The target, a colicin D C-terminal domain-containing protein from Pasteurellaceae: MQESIIEHLNDVETIEFGRYRLEGSRVFYNKITGMAVVIDKDGNFVTAFIPKDEPDMNRFQLSNYLKSGYLR

The starting binder, a nanobody (VHH), numbered sequentially along its chain: QVQLVESGGGLVQAGGSLTLSCVASGRTFSLKEMGWFRQAPGKEREFVAAIMLGIGIINYADSVKGRFTISRDDAKNTVYLQMNSLKPEETAVYYCAAGLRYQPRYEVEDFNYWGQGTQVTVSS

Co-folded model of the target and the binder:
Amino acid sequence: MQESIIEHLNDVETIEFGRYRLEGSRVFYNKITGMAVVIDKDGNFVTAFIPKDEPDMNRFQLSNYLKSGYLR
Amino acid sequence: QVQLVESGGGLVQAGGSLTLSCVASGRTFSLKEMGWFRQAPGKEREFVAAIMLGIGIINYADSVKGRFTISRDDAKNTVYLQMNSLKPEETAVYYCAAGLRYQPRYEVEDFNYWGQGTQVTVSS
């Protein structure tokens, strides 16, 4: 696993919040860096990215995630 | 202030199965990772499998993928290693290890606590 993802998971500001597409998925989000790391129900790494709002594209991924817990 | 105690080692025929257990006691709330290493006679201690406590990410050495399964019983502070399709070259002392941080690589130096080891012998 990449060192940057390990640092994210060790960060005290990283909290578990929400879910991603897959049933039973877990999301580990850091509000300071903006990074979300997704783990599936079996404990496998799925993806990592920074959710964003793109108003020009009428996309509000970050806002929707923070309101509802659904990252995608 | 963590103690680790392994059990379940023994003699098994090649192709057989064995389950190892590791019970953690003491200040276990501080642990981030638990896993297994092994050391065959005359060789360096090598990584086998680990689980990141709390988040559940599991890693295996390539040589054991598909044959070994690591799992945890959260209520008992216990980690298990189910070993299937065992090969004679897997004869070794198996050590439970625990760490205070998640690790990108599984080096002996990165783990803070160690058990006494349990002997696994796989006969041909």

The site spanned a target helix bearing Ile6, Leu9 and Asn10, and strands bearing Arg26, Phe28 and Ile39. In the binder's CDR2 loop, the backbones of Gly54 and Ile55 hydrogen-bonded to target Arg26. Ile55 also packed against target Leu9 and Phe28, and Ile57 against target Met1, Ile39 and Gly43. The binder's CDR3 loop met the helix, with Tyr102 lying across it and Arg105 pairing with target Glu3.

Every structure and effect on binding described here came from computation, not experiment. Each design was built on and compared with the template, the best binder up to that point.

## Design 1

Gly54→Arg/Ile58→Thr/Gln103→Asn was predicted to diminish binding. In the template, Ile58 only grazed target Gly43 and Gln103 only grazed target Ile6, while Gly54 offered its backbone to target Arg26. The variant could not be placed confidently on the target, so its contacts were unknown and no single substitution could be blamed.

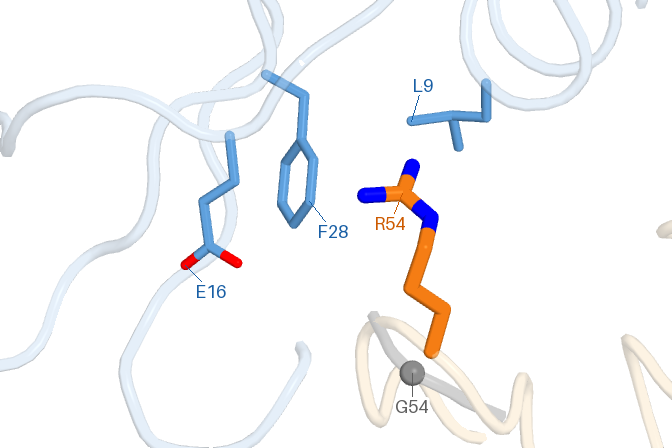
Gly54→Arg, laid onto the template's pose near target Leu9, Glu16 and Phe28, with the old residue in gray, the new in orange and the target's in blue. The close-ups each come from a single predicted structure, whose polar contacts are dashed; the description keeps to bonds found in a majority of the models.

## Design 2

Gly54→Asn/Tyr102→Thr scored below the template. Tyr102 had covered target Ile6, Leu9 and Asn10, with a backbone hydrogen bond to Asn10. Threonine is much shorter and branches beside the backbone, so it may have fitted the helix poorly, although no reliable pose emerged to separate this from the change at 54.

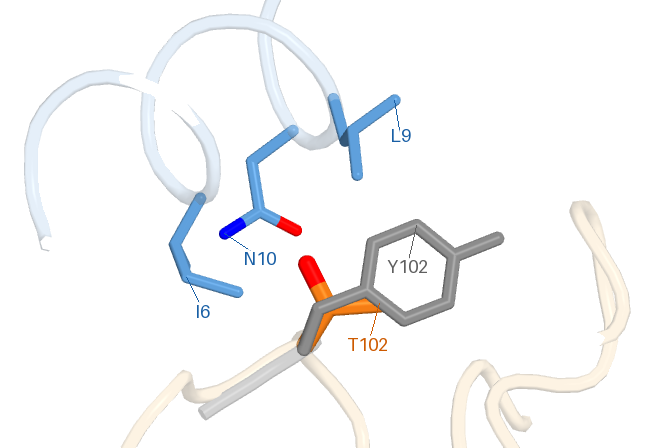
Tyr102→Thr, laid onto the template's pose beside target Ile6, Leu9 and Asn10.

## Design 3

With Arg101→Tyr/Tyr102→Ile, predicted binding diminished. Both original residues had rested against target Asn10. Moving the aromatic ring one position earlier and leaving a branched hydrocarbon at 102 gave no dependable complex, suggesting that hydrophobic bulk alone did not satisfy this partly polar patch.

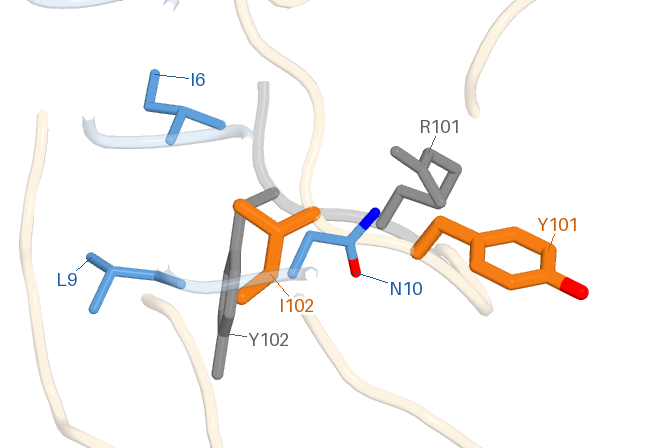
Tyr102→Ile and Arg101→Tyr with target Ile6, Leu9 and Asn10.

## Design 4

Gly54→Tyr/Ile55→Asp/Pro104→Arg also scored below the template. Ile55 had sat against target Leu9 and Phe28, and Pro104 against target Glu3 and Ile6. Burying an aspartate beside nonpolar groups costs it its hydration, a plausible liability here, but the pose was too uncertain to confirm that.

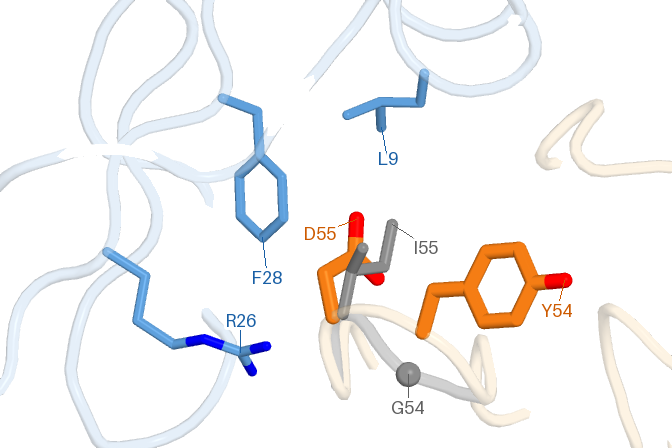
Ile55→Asp and Gly54→Tyr, laid onto the template's pose near target Leu9, Arg26 and Phe28.

## Design 5

The combination Glu33→Thr/Arg101→Glu/Pro104→Ser was predicted to diminish binding. Glu33, in CDR1, had made no lasting contact with the target. The other substitutions reversed the charge beside target Asn10 and removed the rigid proline ring from target Glu3 and Ile6. Either might have unsettled CDR3, and no clear binding mode remained.

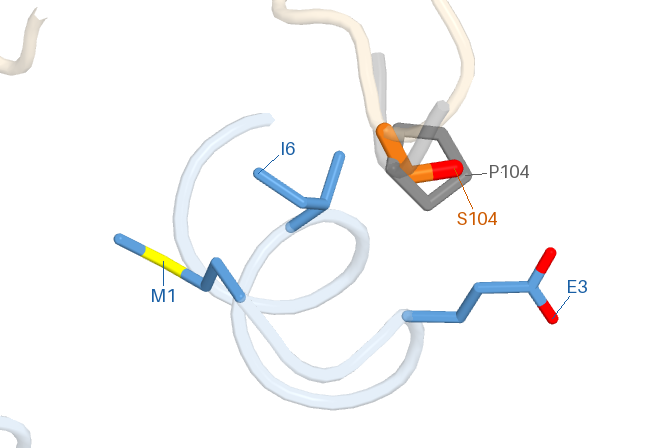
Pro104→Ser with target Met1, Glu3 and Ile6.

## Design 6

Gly54→Arg/Gln103→Glu scored below the template. It added a positive charge at a position hydrogen-bonded to target Arg26, and a negative one at a position that just brushed target Ile6. The variant found no convincing placement, and the earlier contacts did not reveal which change mattered.

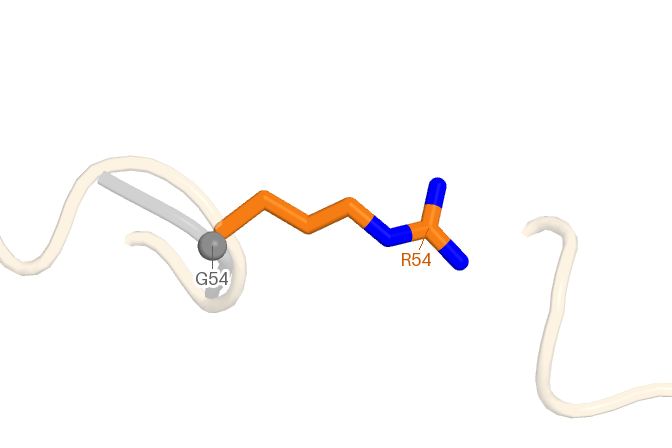
Gly54→Arg, with no target residue close enough to be drawn.

## Design 7

For Met52→Tyr/Ile55→Leu/Pro104→Lys, the prediction was diminished binding. Leucine preserved the hydrophobic character that faced target Leu9 and Phe28. The other changes were more drastic, putting a ring where Met52 had grazed target Ile6 and a flexible, charged chain in place of proline. With the pose unresolved, their effects could not be separated.

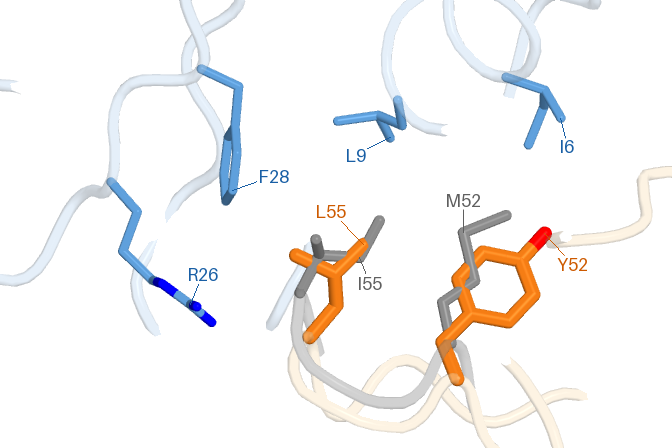
Ile55→Leu and Met52→Tyr with target Ile6, Leu9, Arg26 and Phe28.

## Design 8

Arg105→Gly/Asp110→Asn scored about level with the template, which stayed in place. Glycine gave up the salt bridge to target Glu3, while position 110 had no steady target contact before or after. The bridge therefore appeared dispensable, as exposed ion pairs often are when water competes for both charges.

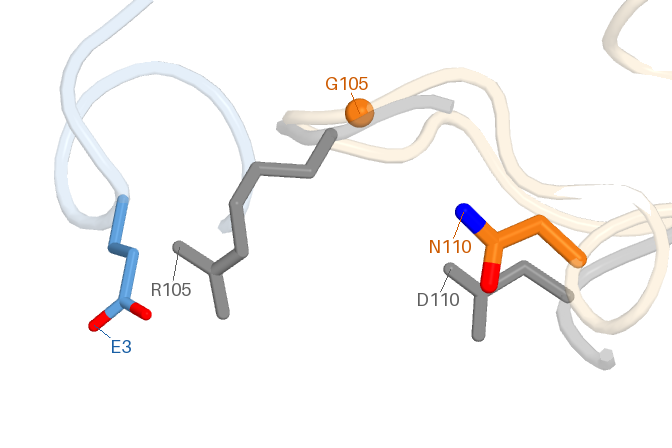
Arg105→Gly and Asp110→Asn with target Glu3.

## Design 9

Met52→Gln/Gly54→Leu/Arg101→Leu was predicted to diminish binding. It made the light contact with target Ile6 more polar, added hydrocarbon beside target Arg26 and removed the charge next to target Asn10. These may have been mismatches of polarity, though no trustworthy complex was obtained to show it.

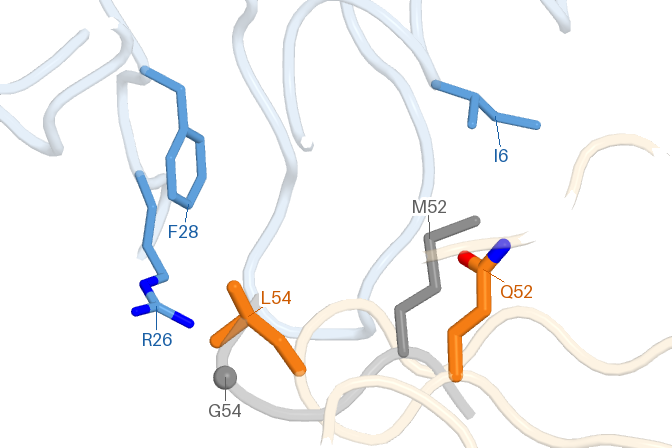
Gly54→Leu and Met52→Gln with target Ile6, Arg26 and Phe28.

## Design 10

Ile55→Val/Tyr102→Leu/Pro104→Leu scored below the template. All the new side chains were hydrophobic, but valine offered less reach toward target Leu9 and Phe28, and the leucines reshaped the surface facing the target helix. The loss of a well-defined pose suggested that shape mattered as well as hydrophobicity.

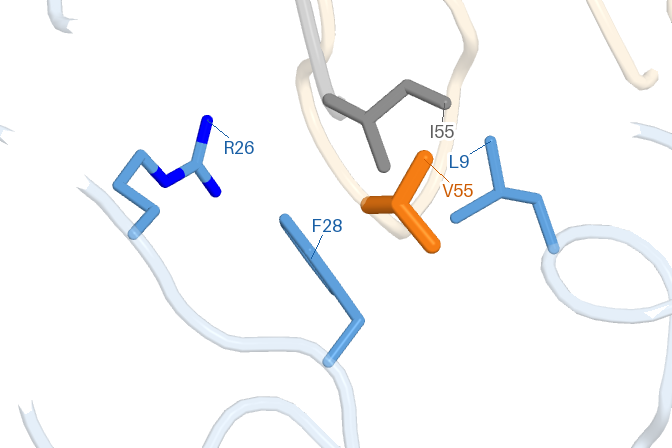
Ile55→Val with target Leu9, Arg26 and Phe28.

## Design 11

Predicted binding diminished with Ile58→Tyr/Arg101→Ser/Arg105→Pro, and the placement became uncertain. Losing the bridge to target Glu3 was an unlikely explanation by itself, given design 8. Proline's constraint on the loop, the shorter side chain at target Asn10 and the added bulk near target Gly43 all remained possible causes.

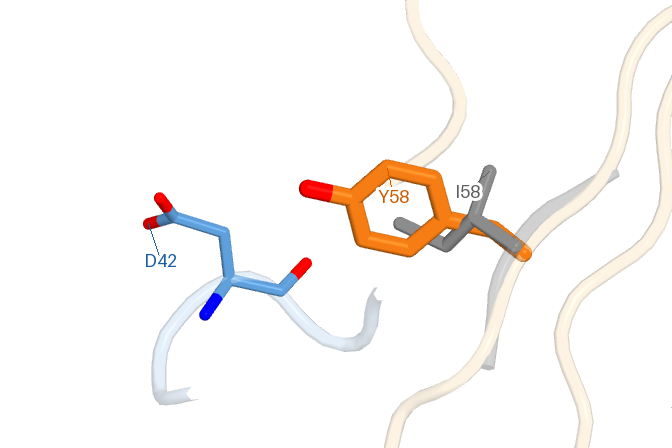
Ile58→Tyr, laid onto the template's pose near target Asp42.

## Design 12

Tyr102→Phe/Arg105→Thr scored below the template and yielded no reliable complex. Phenylalanine retained the ring that had lain on target Ile6, Leu9 and Asn10, lacking only the hydroxyl, and threonine removed an apparently dispensable salt bridge. The known contacts did not explain the result.

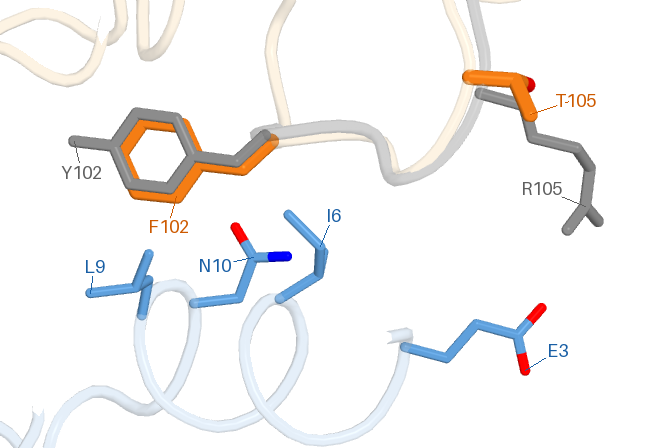
Tyr102→Phe and Arg105→Thr with target Glu3, Ile6, Leu9 and Asn10.

## Design 13

Gly54→Trp/Tyr102→His/Arg105→Lys was predicted to diminish binding. Lysine kept a positive charge available for target Glu3, and histidine kept a smaller ring for the helix. Tryptophan may have been hard to accommodate beside target Arg26, but without a credible pose this remained conjecture.

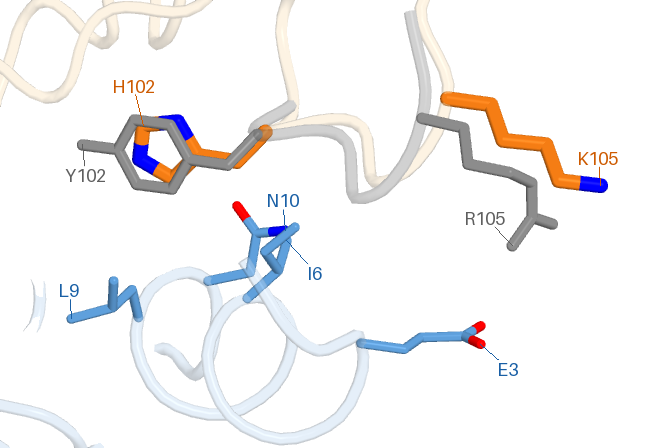
Tyr102→His and Arg105→Lys with target Glu3, Ile6, Leu9 and Asn10.

## Design 14

Gly54→Arg/Arg105→Gly/Tyr106→Phe scored below the template, again without a settled pose. Tyr106 had no persistent target contact, and Gly105 had been tolerated in design 8. Suspicion thus fell on placing arginine near target Arg26 in this otherwise unchanged CDR2, although that substitution had not been tested alone.

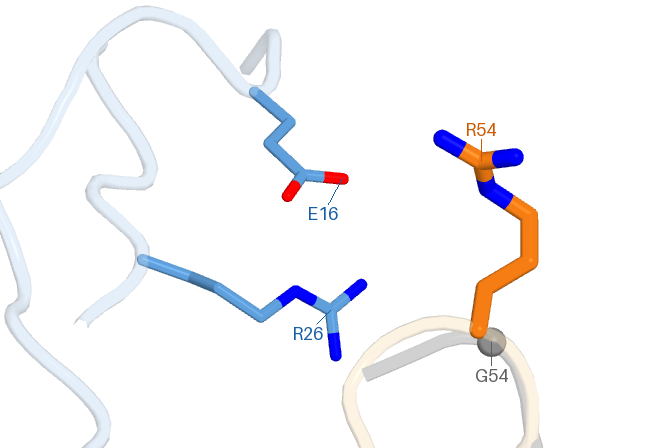
Gly54→Arg with target Glu16 and Arg26.

## Design 15

Gly54→Arg/Ile55→Leu/Tyr102→Phe was predicted to boost binding greatly, and became the template. The binder shifted on the target. Position 54 gave up its backbone bond to target Arg26, and the arginine instead hydrogen-bonded to the backbone of target Asp11 and Thr14 and packed against Val12. Its long side chain, tipped with hydrogen-bond donors, suited the carbonyl groups of this target loop.

Leu55 kept the packing on target Leu9 and Phe28 and the backbone bond to Arg26, which binder Gly56 now also engaged. Phe102 retained the contact with target Leu9 and the backbone bond to Asn10, but no longer packed on Ile6 or Asn10. Binder Ile57 moved from target Met1 onto Leu9 and Phe28, and binder Pro104 left target Glu3.

Each of these substitutions had appeared earlier in a design that scored below the template. Their value therefore seemed to depend on context, perhaps because Leu55, Phe102 or both allowed a pose in which Arg54 could reach the loop.

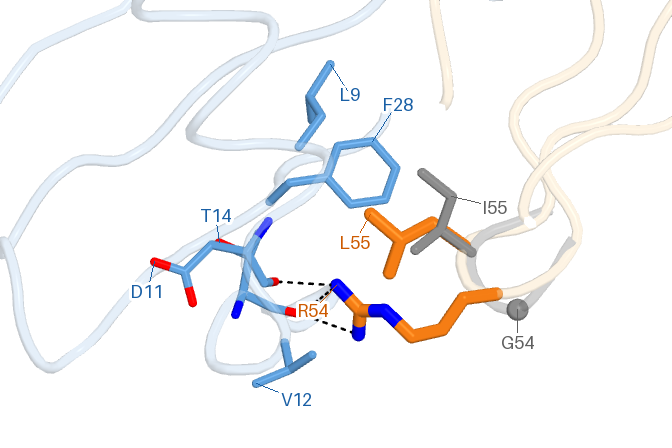
Ile55→Leu and Gly54→Arg, with the old binder laid onto the new pose beside target Leu9, Asp11, Val12, Thr14 and Phe28.

## Design 16

Gly56→Lys/Phe102→Asn scored above the new template and replaced it. Asn102 kept the backbone bond to target Asn10, packed against that residue, and traded the ring's packing on target Leu9 for a hydrogen bond to its backbone. A small amide plausibly suited the carbonyls exposed at this end of the helix.

Lys56 simply preserved the backbone bond to target Arg26. Elsewhere, binder Met52 came to rest on target Leu9 as Ile57 left it, and binder Asn59 gained a hydrogen bond to target Asn44. The new contacts pointed toward Asn102, but neither substitution was isolated.

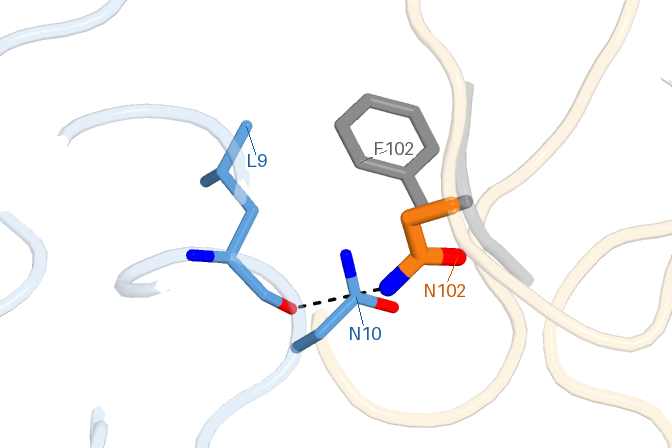
Phe102→Asn with target Leu9 and Asn10.

## Design 17

Arg54→Leu/Leu55→Ile scored far below the template and was not kept. Leucine's side chain could not donate the hydrogen bonds that Arg54 had made to target Asp11 and Thr14, and isoleucine restored the original branching against target Leu9 and Phe28. No secure pose survived, consistent with the shifted interface relying on one or both of the replaced residues.

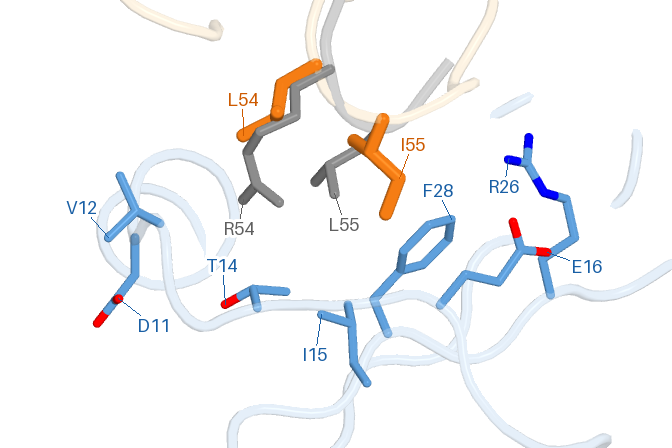
Leu55→Ile and Arg54→Leu, laid onto the template's pose among target Asp11, Val12, Thr14, Arg26 and Phe28.

## The final design

Design 16 was the best overall, carrying Gly54→Arg/Ile55→Leu/Gly56→Lys/Tyr102→Asn. It scored far above the starting nanobody, and its interface was modelled with confidence.

Its sequence: QVQLVESGGGLVQAGGSLTLSCVASGRTFSLKEMGWFRQAPGKEREFVAAIMLRLKIINYADSVKGRFTISRDDAKNTVYLQMNSLKPEETAVYYCAAGLRNQPRYEVEDFNYWGQGTQVTVSS

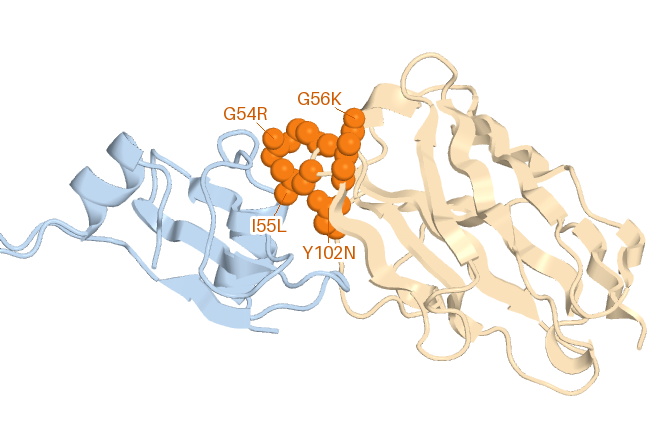
The whole final complex, with the target pale blue, the binder pale orange and the side chains that differ from the start as orange spheres.

The predictions favored an interface led by CDR2. Position 54 called for a long hydrogen-bond donor, arginine, directed at the backbone of target Asp11 and Thr14, though it helped only in designs that also had Leu55 and a replacement for Tyr102. Hydrophobic Met52, Leu55 and Ile57 together covered target Leu9, Phe28 and Ile39, while the backbone at 55 and 56 held target Arg26. At the edge, binder Asn59 hydrogen-bonded to the target loop from Asp42 to Asn44, and framework Lys65 rested on Asp42.

In CDR3, the favored arrangement was a small amide at 102 bonding to target Leu9 and Asn10, flanked by Arg101 on target Asn10 and Pro104 on target Met1 and Ile6. The salt bridge to target Glu3 appeared optional. The predictions argued against replacing Arg101 or Pro104, putting a charge at 55, or exchanging the Arg54 and Leu55 pair for leucine and isoleucine, although all of these changes were tested only in combination.